# Shaping a nanobody against maltodextrin glucosidase

Our target is maltodextrin glucosidase from Vibrionaceae, or possibly one domain of it: MGTNAQFADMVADLHQRDMKIMLDAVYNHTSVDHPWFDRYGRQTEHKGAFNHPDSPYRDFYQFTGDTNDYIGWKGIDSLPKLNFSNPEVQDYIYAGDDAVIKSWLRPPYNIDGWRFDVIHMLGEGKGAKNNAHYVKAFRESAKSVNPDCFILGEHFF

And here is our starting nanobody: QVQLQESGGGLVQAGSSLRLACAATGSVSMILFMGWYRQAPGKQRGMVAIIFRLGTTSYADSVKGRFTISRDNAKNTVYLQMNSLKPEDTATYYCHAESIELSGGPLEVTHYWGQGTQVTVSS

This is the structural model for those sequences.
Amino acid sequence: MGTNAQFADMVADLHQRDMKIMLDAVYNHTSVDHPWFDRYGRQTEHKGAFNHPDSPYRDFYQFTGDTNDYIGWKGIDSLPKLNFSNPEVQDYIYAGDDAVIKSWLRPPYNIDGWRFDVIHMLGEGKGAKNNAHYVKAFRESAKSVNPDCFILGEHFF
Amino acid sequence: QVQLQESGGGLVQAGSSLRLACAATGSVSMILFMGWYRQAPGKQRGMVAIIFRLGTTSYADSVKGRFTISRDNAKNTVYLQMNSLKPEDTATYYCHAESIELSGGPLEVTHYWGQGTQVTVSS
């Protein structure tokens, strides 16, 4: 299993060979097995969002009422959508100084760009309410670190 | 990598206060949130308090109103102020951090643990 330090060394080696690297940015959803969601109750250390309405991760997802109904990407139950209206999610993914989108673009990692996958459904609810705002925010976040970074995105019209 | 160093444990009388500190070093920019867990002998390790990067907190029901988590972003340090301590609070307290781990994908996370600090509350 590689470490972040090993990844940084690999990117530096690629750059020595005049090669570029892009990472896939799949930020619209997580799997049901992700420790935040923990659909099947495998976490012993924290309360996952699915089984515990009082979980600290409950508002990272879009649950309907006080039930276990939640919004999945394209209605797919195995792919629960993240709640981009939550400021902690915004801060973590794109808005904060150390947001995921920014951090991998900086030393020591220095990736050359992002392939923004499945971004057409970032918005609230089942649809893409405010989606253009979030797509723009993702792009602006990456460009704030490296104006020349490669950004490749899929848009669903 | 992230290293976590706890301090502030000890032996106190019931009703007393203690303040735990946990300093994070290493790849601290990758930390998503920090918190405190505790484990008494023969018990499972359980969450005590978590603080997210914007300061949103969560507490176990058993400590609400008595314990307060806070952080100093400049020092990458979280604190647990423990007031009105009870014998039931006796445990090893572990600092915890959740961090991004690239080897599992962009949203994969890794948990880091400190060595633990003993809190003993005598009746």
């Amino acid at each position: 299993m590689g470490t972040n330090a090993q990844f940084a060394d690999m990117v530096a080696d690629l750059h020595q060979r005049d090669m570029k690297i892009m990472l896939d940015a799949v930020y619209n959803h997580t799997s049901v097995d992700h420790p935040w969601f923990d659909r099947y109750g495998r976490q012993t250390e924290h309360k996952g969002a699915f089984n515990h309405p009082d979980s600290p991760y409950r508002d990272f997802y879009q649950f309907t009422g006080d039930t276990n109904d939640y919004i999945g990407w394209k209605g797919i139950d195995s792919l629960p959508k993240l709640n981009f209206s939550n400021p902690e999610v915004q801060d973590y993914i794109y808005a904060g100084d150390d947001a995921v989108i920014k951090s991998w673009l900086r030393p020591p990692y220095n990736i050359d760009g992002w392939r923004f996958d499945v971004i057409h459904m970032l918005g609230e609810g089942k649809g893409a309410k405010n989606n253009a705002h979030y797509v723009k925010a993702f792009r602006e976040s990456a460009k704030s670190v490296n104006p020349d970074c490669f950004i490749l995105g899929e848009h669903f019209f | 990598q992230v290293q976590l160093q706890e301090s502030g444990g000890g032996l106190v009388q019931a009703g007393s206060s203690l303040r735990l500190a946990c300093a994070a070093t290493g790849s601290v920019s990758m930390i998503l949130f920090m918190g405190w867990y505790r484990q008494a002998p023969g018990k499972q390790r359980g969450m005590v308090a978590i603080i997210f990067r914007l300061g949103t907190t969560s507490y176990a029901d058993s400590v609400k109103g008595r314990f307060t988590i806070s952080r100093d972003n400049a020092k990458n340090t979280v604190y647990l102020q423990m007031n009105s301590l009870k014998p039931e609070d006796t445990a090893t307290y572990y600092c915890h951090a959740e961090s991004i781990e690239l080897s599992g994908g962009p949203l994969e996370v890794t948990h880091y643990w400190g060595q633990g600090t003993q809190v003993t509350v005598s009746s």

Let's look at the site, numbering each chain sequentially rather than by an antibody scheme. The binder's CDR2 lies against target P56, F60, E88 and D91. CDR1 reaches target W36 and D98, while CDR3 covers a largely hydrophobic surface that includes target F7, L23, Y92 and W104. Every structure and outcome here is a computed prediction, untested by experiment.

Each mutant is compared with the parent sequence, meaning the best design so far.

## 1. L54I

L54I is predicted to be highly detrimental to binding, relative to the parent sequence. This CDR2 leucine rests against target P87, E88 and D91, and its backbone hydrogen bonds to E88. With isoleucine, the binder has no reliable predicted placement. Perhaps branching next to the backbone fits poorly here. We keep leucine.

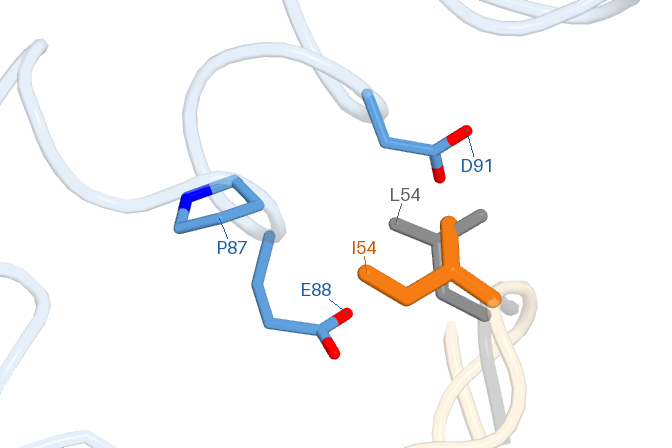
L54I beside target P87, E88 and D91, with the old side chain gray, the new one orange and target residues blue. In every panel, a dashed line is a polar contact in that particular model; only those that persist from model to model count as bonds in the text.

## 2. S58H

Incorporating S58H is predicted to boost affinity. Both residues sit against target P56 from CDR2, but histidine's ring may cover the proline better. Elsewhere, binder E98 and V109 gain packing against target W36, and target E45 trades packing with binder Y37 for a hydrogen bond with binder W113. We carry S58H forward.

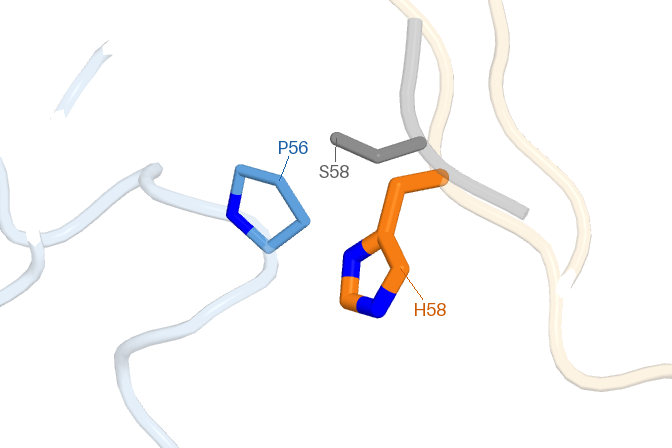
S58H beside target P56.

## 3. E98D

The E98D mutant is predicted to bind less avidly than the parent sequence. In CDR3, glutamate lies against target W36 and Y57 and hydrogen bonds to both. Aspartate retains only the bond to Y57. The charge is unchanged, so reach seems to matter, and glutamate stays.

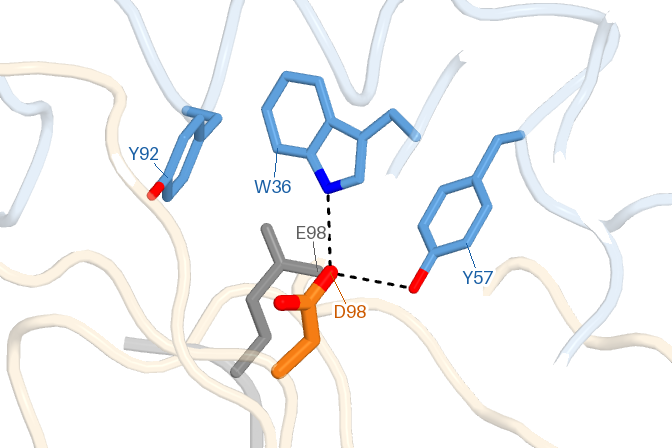
E98D with target W36, Y57 and Y92.

## 4. S29T

S29T is expected to be neutral for binding. This CDR1 serine only grazes target D98 and S103. Threonine, one methyl group larger, settles against that aspartate, but the added contact brings no evident benefit. We keep serine.

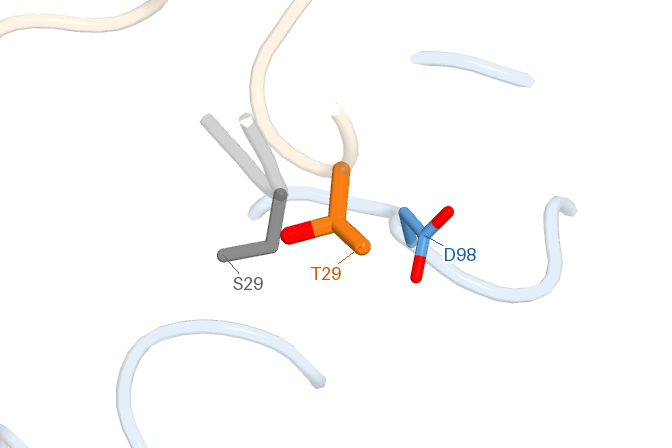
S29T next to target D98.

## 5. S29I

Incorporating S29I is expected to leave affinity about the same. Isoleucine exchanges serine's glancing contacts for equally faint ones with target N4 and Y109, while binder M30 shifts from target W104 to D98 and A99. Position 29 appears tolerant, and the parent sequence stands.

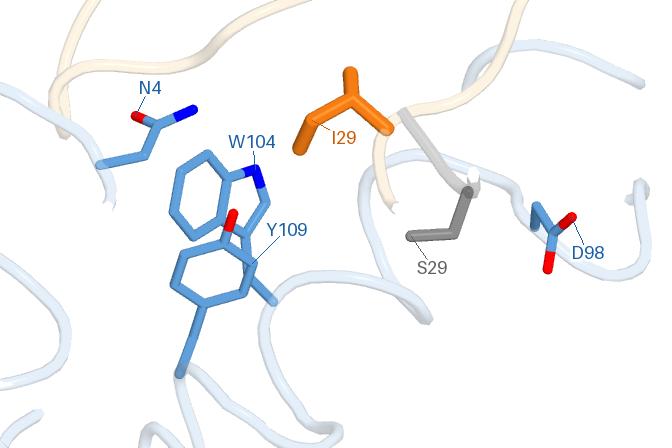
S29I among target N4, D98, W104 and Y109.

## 6. L107I

The L107I mutant is predicted to bind more avidly than the parent sequence. This CDR3 leucine contacts target Y27, Y92 and I93. Isoleucine lies against target W36 instead, keeping the backbone hydrogen bond to H34. Binder I100 also gains packing against W36, although binder E98 loses it. Better hydrophobic cover of that tryptophan may explain the gain. We adopt L107I.

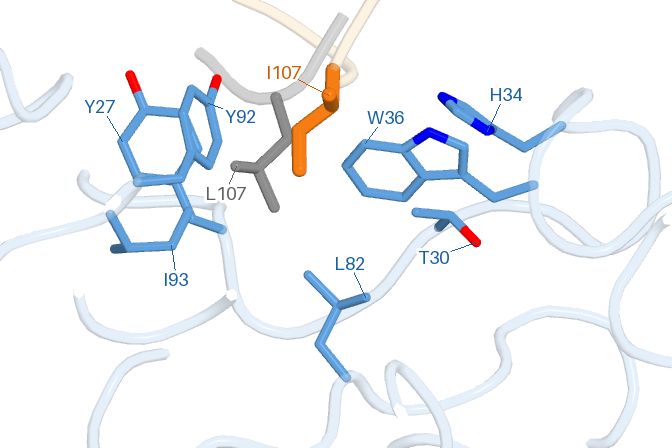
L107I with target Y27, H34, W36, Y92 and I93.

## 7. M30I

Relative to the parent sequence, M30I is predicted to be neutral for binding. In CDR1, methionine skims target Y92, D98, V100 and S103. Isoleucine meets D98 and V100 more firmly. Target D98 also gains a salt bridge with binder R53 but loses packing with binder S29, so the changes may cancel. Methionine stays.

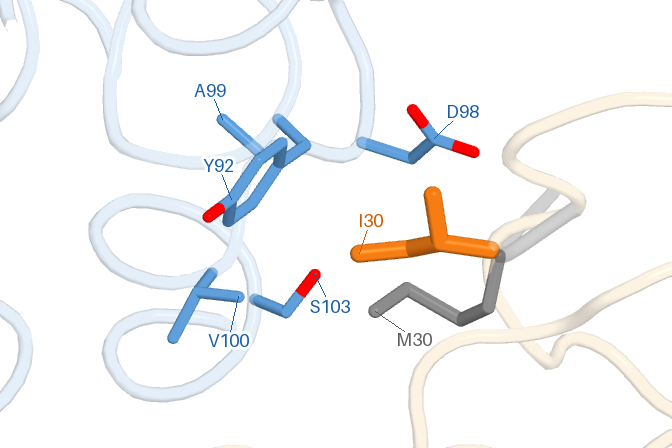
M30I near target Y92, D98, V100 and S103.

## 8. T56Y

Incorporating T56Y is predicted to reduce affinity sharply. This CDR2 threonine nestles against target E88, hydrogen bonding through both backbone and side chain. With tyrosine, no trustworthy complex emerges. Its hydroxyl sits at the end of a bulky ring, probably too far out to do the same job. We keep threonine.

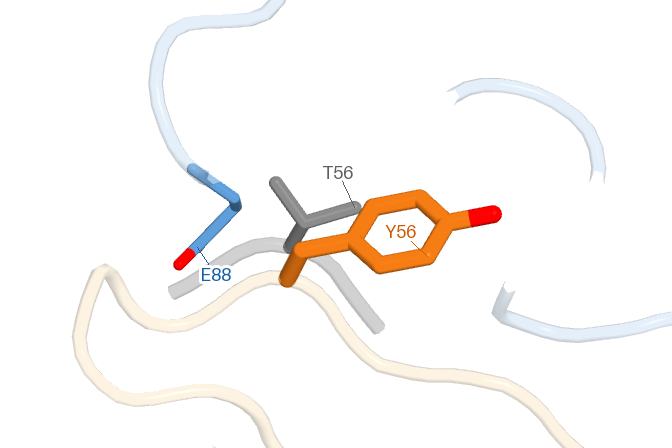
T56Y beside target E88.

## 9. E98V

The E98V mutant is expected to bind far less avidly than the parent sequence. Valine's side chain cannot make glutamate's hydrogen bonds to target W36 and Y57, and the binder's placement becomes uncertain. Recall aspartate: together, these replacements suggest that this CDR3 position needs both length and hydrogen bond acceptors. Glutamate remains.

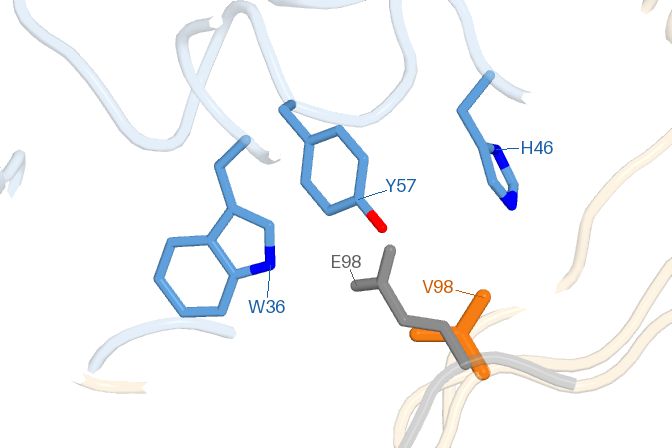
E98V with target W36, H46 and Y57.

## 10. S103D

S103D is predicted to be strongly detrimental to binding. The binder's S103, in CDR3, only brushes target N4, Y27 and W104, and aspartate likewise brushes N4 and W104. Binder I100 loses its packing against target W36, but the contacts hardly explain so large a drop. A charge beside a hydrophobic surface may be costly. We keep serine.

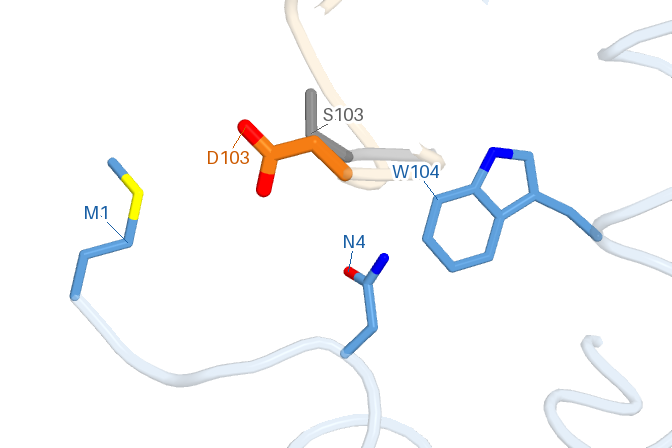
Binder S103D near target M1, N4 and W104.

## 11. G104L

Incorporating G104L is expected to raise affinity. Glycine, with no side chain, makes only slight contact with target V26 and W104. Leucine reaches from CDR3 onto target F7, L23 and W104, with no contacts changing elsewhere. Burying this hydrophobic patch probably explains the gain. G104L joins the parent sequence.

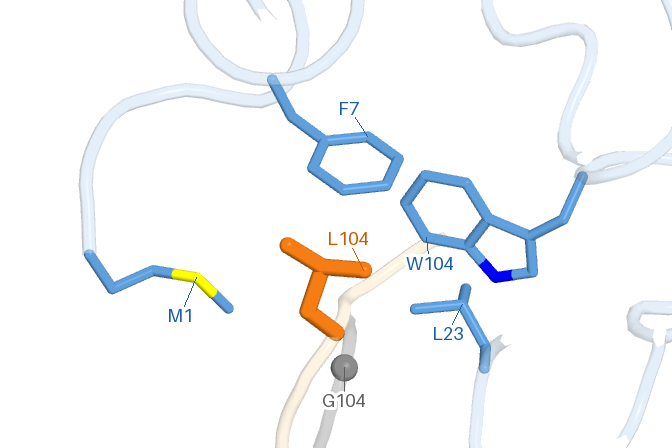
G104L with target F7, L23 and W104.

## 12. P106G

The P106G mutant is predicted to bind about as well as the parent sequence. This CDR3 proline has no consistent target partner, and glycine merely grazes target V26. The ring's rigidity appears dispensable, but removing it gains nothing, so proline stays.

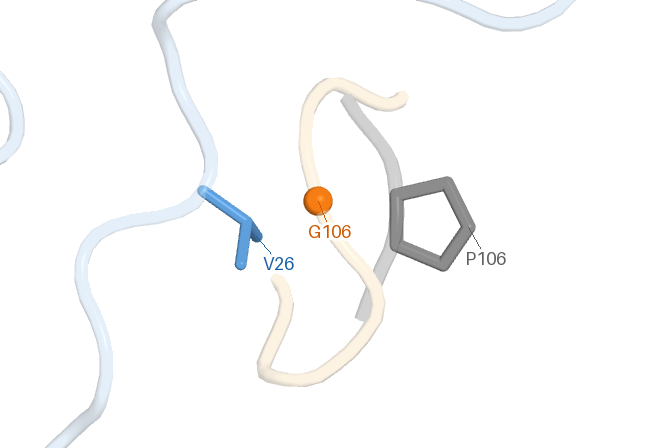
P106G near target V26.

## 13. F52W

F52W is predicted to be very harmful to binding. In CDR2, phenylalanine fits against target P56, F60 and E88. Tryptophan keeps these and adds Y57. But notice the neighbors: binder L32 loses target F60, and binder T56 loses its backbone hydrogen bond to E88. The larger ring may crowd them out. We keep phenylalanine.

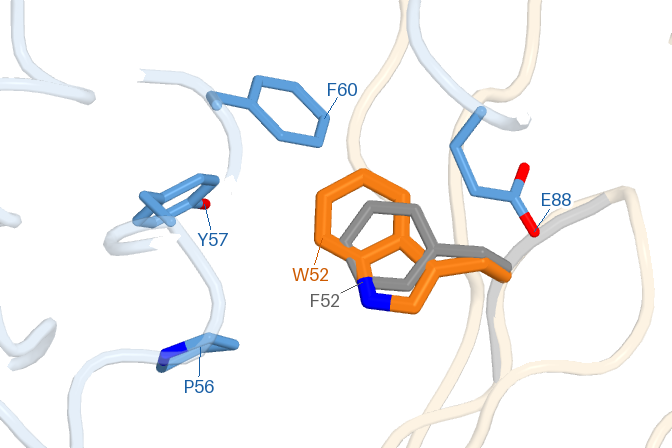
F52W among target P56, Y57, F60 and E88.

## 14. S103W

Incorporating S103W is expected to lower affinity. The binder's serine scarcely reaches target W104, and tryptophan only skims N4 and W104, so the contacts leave this loss unexplained. Since aspartate also fares poorly, this part of CDR3 may prefer something small and uncharged. Serine remains.

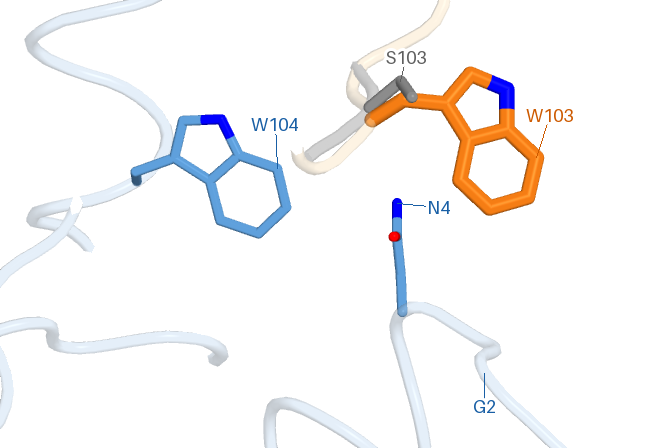
Binder S103W near target G2, N4 and W104.

## 15. H111F

The H111F mutant is expected to bind about as avidly as the parent sequence. This CDR3 histidine leans on target H46, and phenylalanine does the same while adding P35. Binder V109 gains contact with target H34, but binder T56 loses its backbone hydrogen bond to target E88, possibly offsetting the extra packing. We keep histidine.

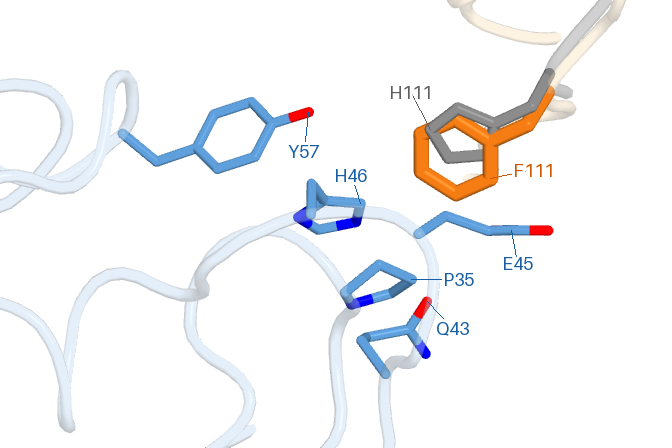
H111F with target P35, E45, H46 and Y57.

## 16. M30I

M30I, now alongside G104L, is again predicted to be neutral for binding. Methionine here rests on target D98. Isoleucine adds target Y92, and binder R53 once more forms a salt bridge with D98. Neither addition seems to count for much, and the parent sequence is unchanged.

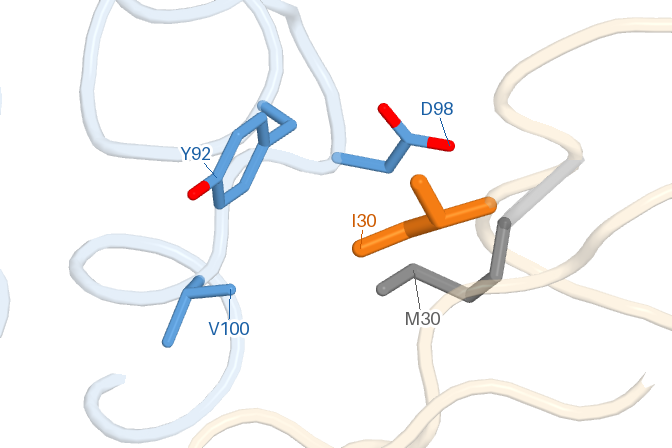
M30I beside target Y92, D98 and V100.

## 17. F52V

Incorporating F52V is predicted to weaken affinity. Valine retains target E88 but gives up P56 and F60. Binder F33 picks up both, yet binder T56 loses its packing and backbone hydrogen bond with E88. With larger and smaller residues both faring worse, phenylalanine seems to match the space, and we keep it.

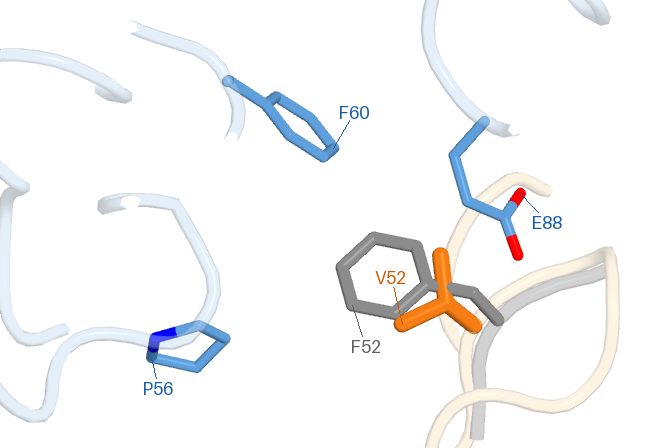
F52V with target P56, F60 and E88.

## The final design

Our best design carries S58H, L107I and G104L, and is predicted to bind far better than the start, with a confidently modelled interface.

Here is its sequence: QVQLQESGGGLVQAGSSLRLACAATGSVSMILFMGWYRQAPGKQRGMVAIIFRLGTTHYADSVKGRFTISRDNAKNTVYLQMNSLKPEDTATYYCHAESIELSLGPIEVTHYWGQGTQVTVSS

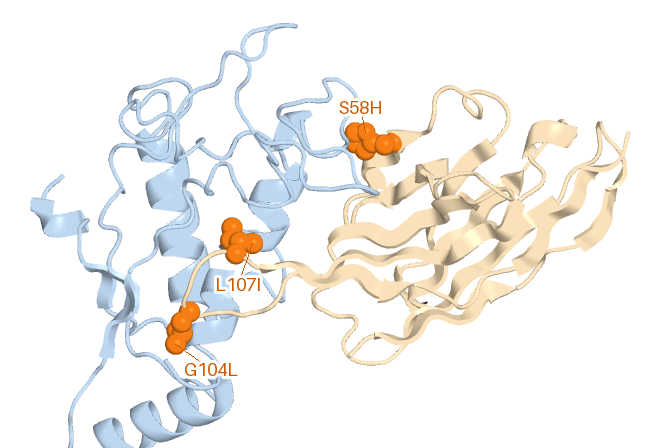
The final complex, with the target pale blue, the binder pale orange and the side chains from S58H, L107I and G104L as orange spheres.

## What this target wants

So what do the predictions favor? In CDR2, they favor a close fit around target P56, F60 and E88: phenylalanine at binder position 52, leucine at 54, a small hydrogen bonding threonine at 56 and histidine at 58.

In CDR3, they favor aliphatic side chains on hydrophobic patches, with leucine at 104 against target F7, L23 and W104, and isoleucine at 107 joining binder I100 against target W36 and Y92. Binder position 98 does best with glutamate, long enough to hydrogen bond to both target W36 and Y57.

Binder positions 29, 30, 106 and 111 tolerate the replacements tried without benefiting, so an added contact alone is no promise of improvement. The predictions argue against resizing binder F52, moving the branch of L54, putting a bulky ring at 56, shortening E98 or making it nonpolar, and placing an acidic or bulky residue at binder position 103.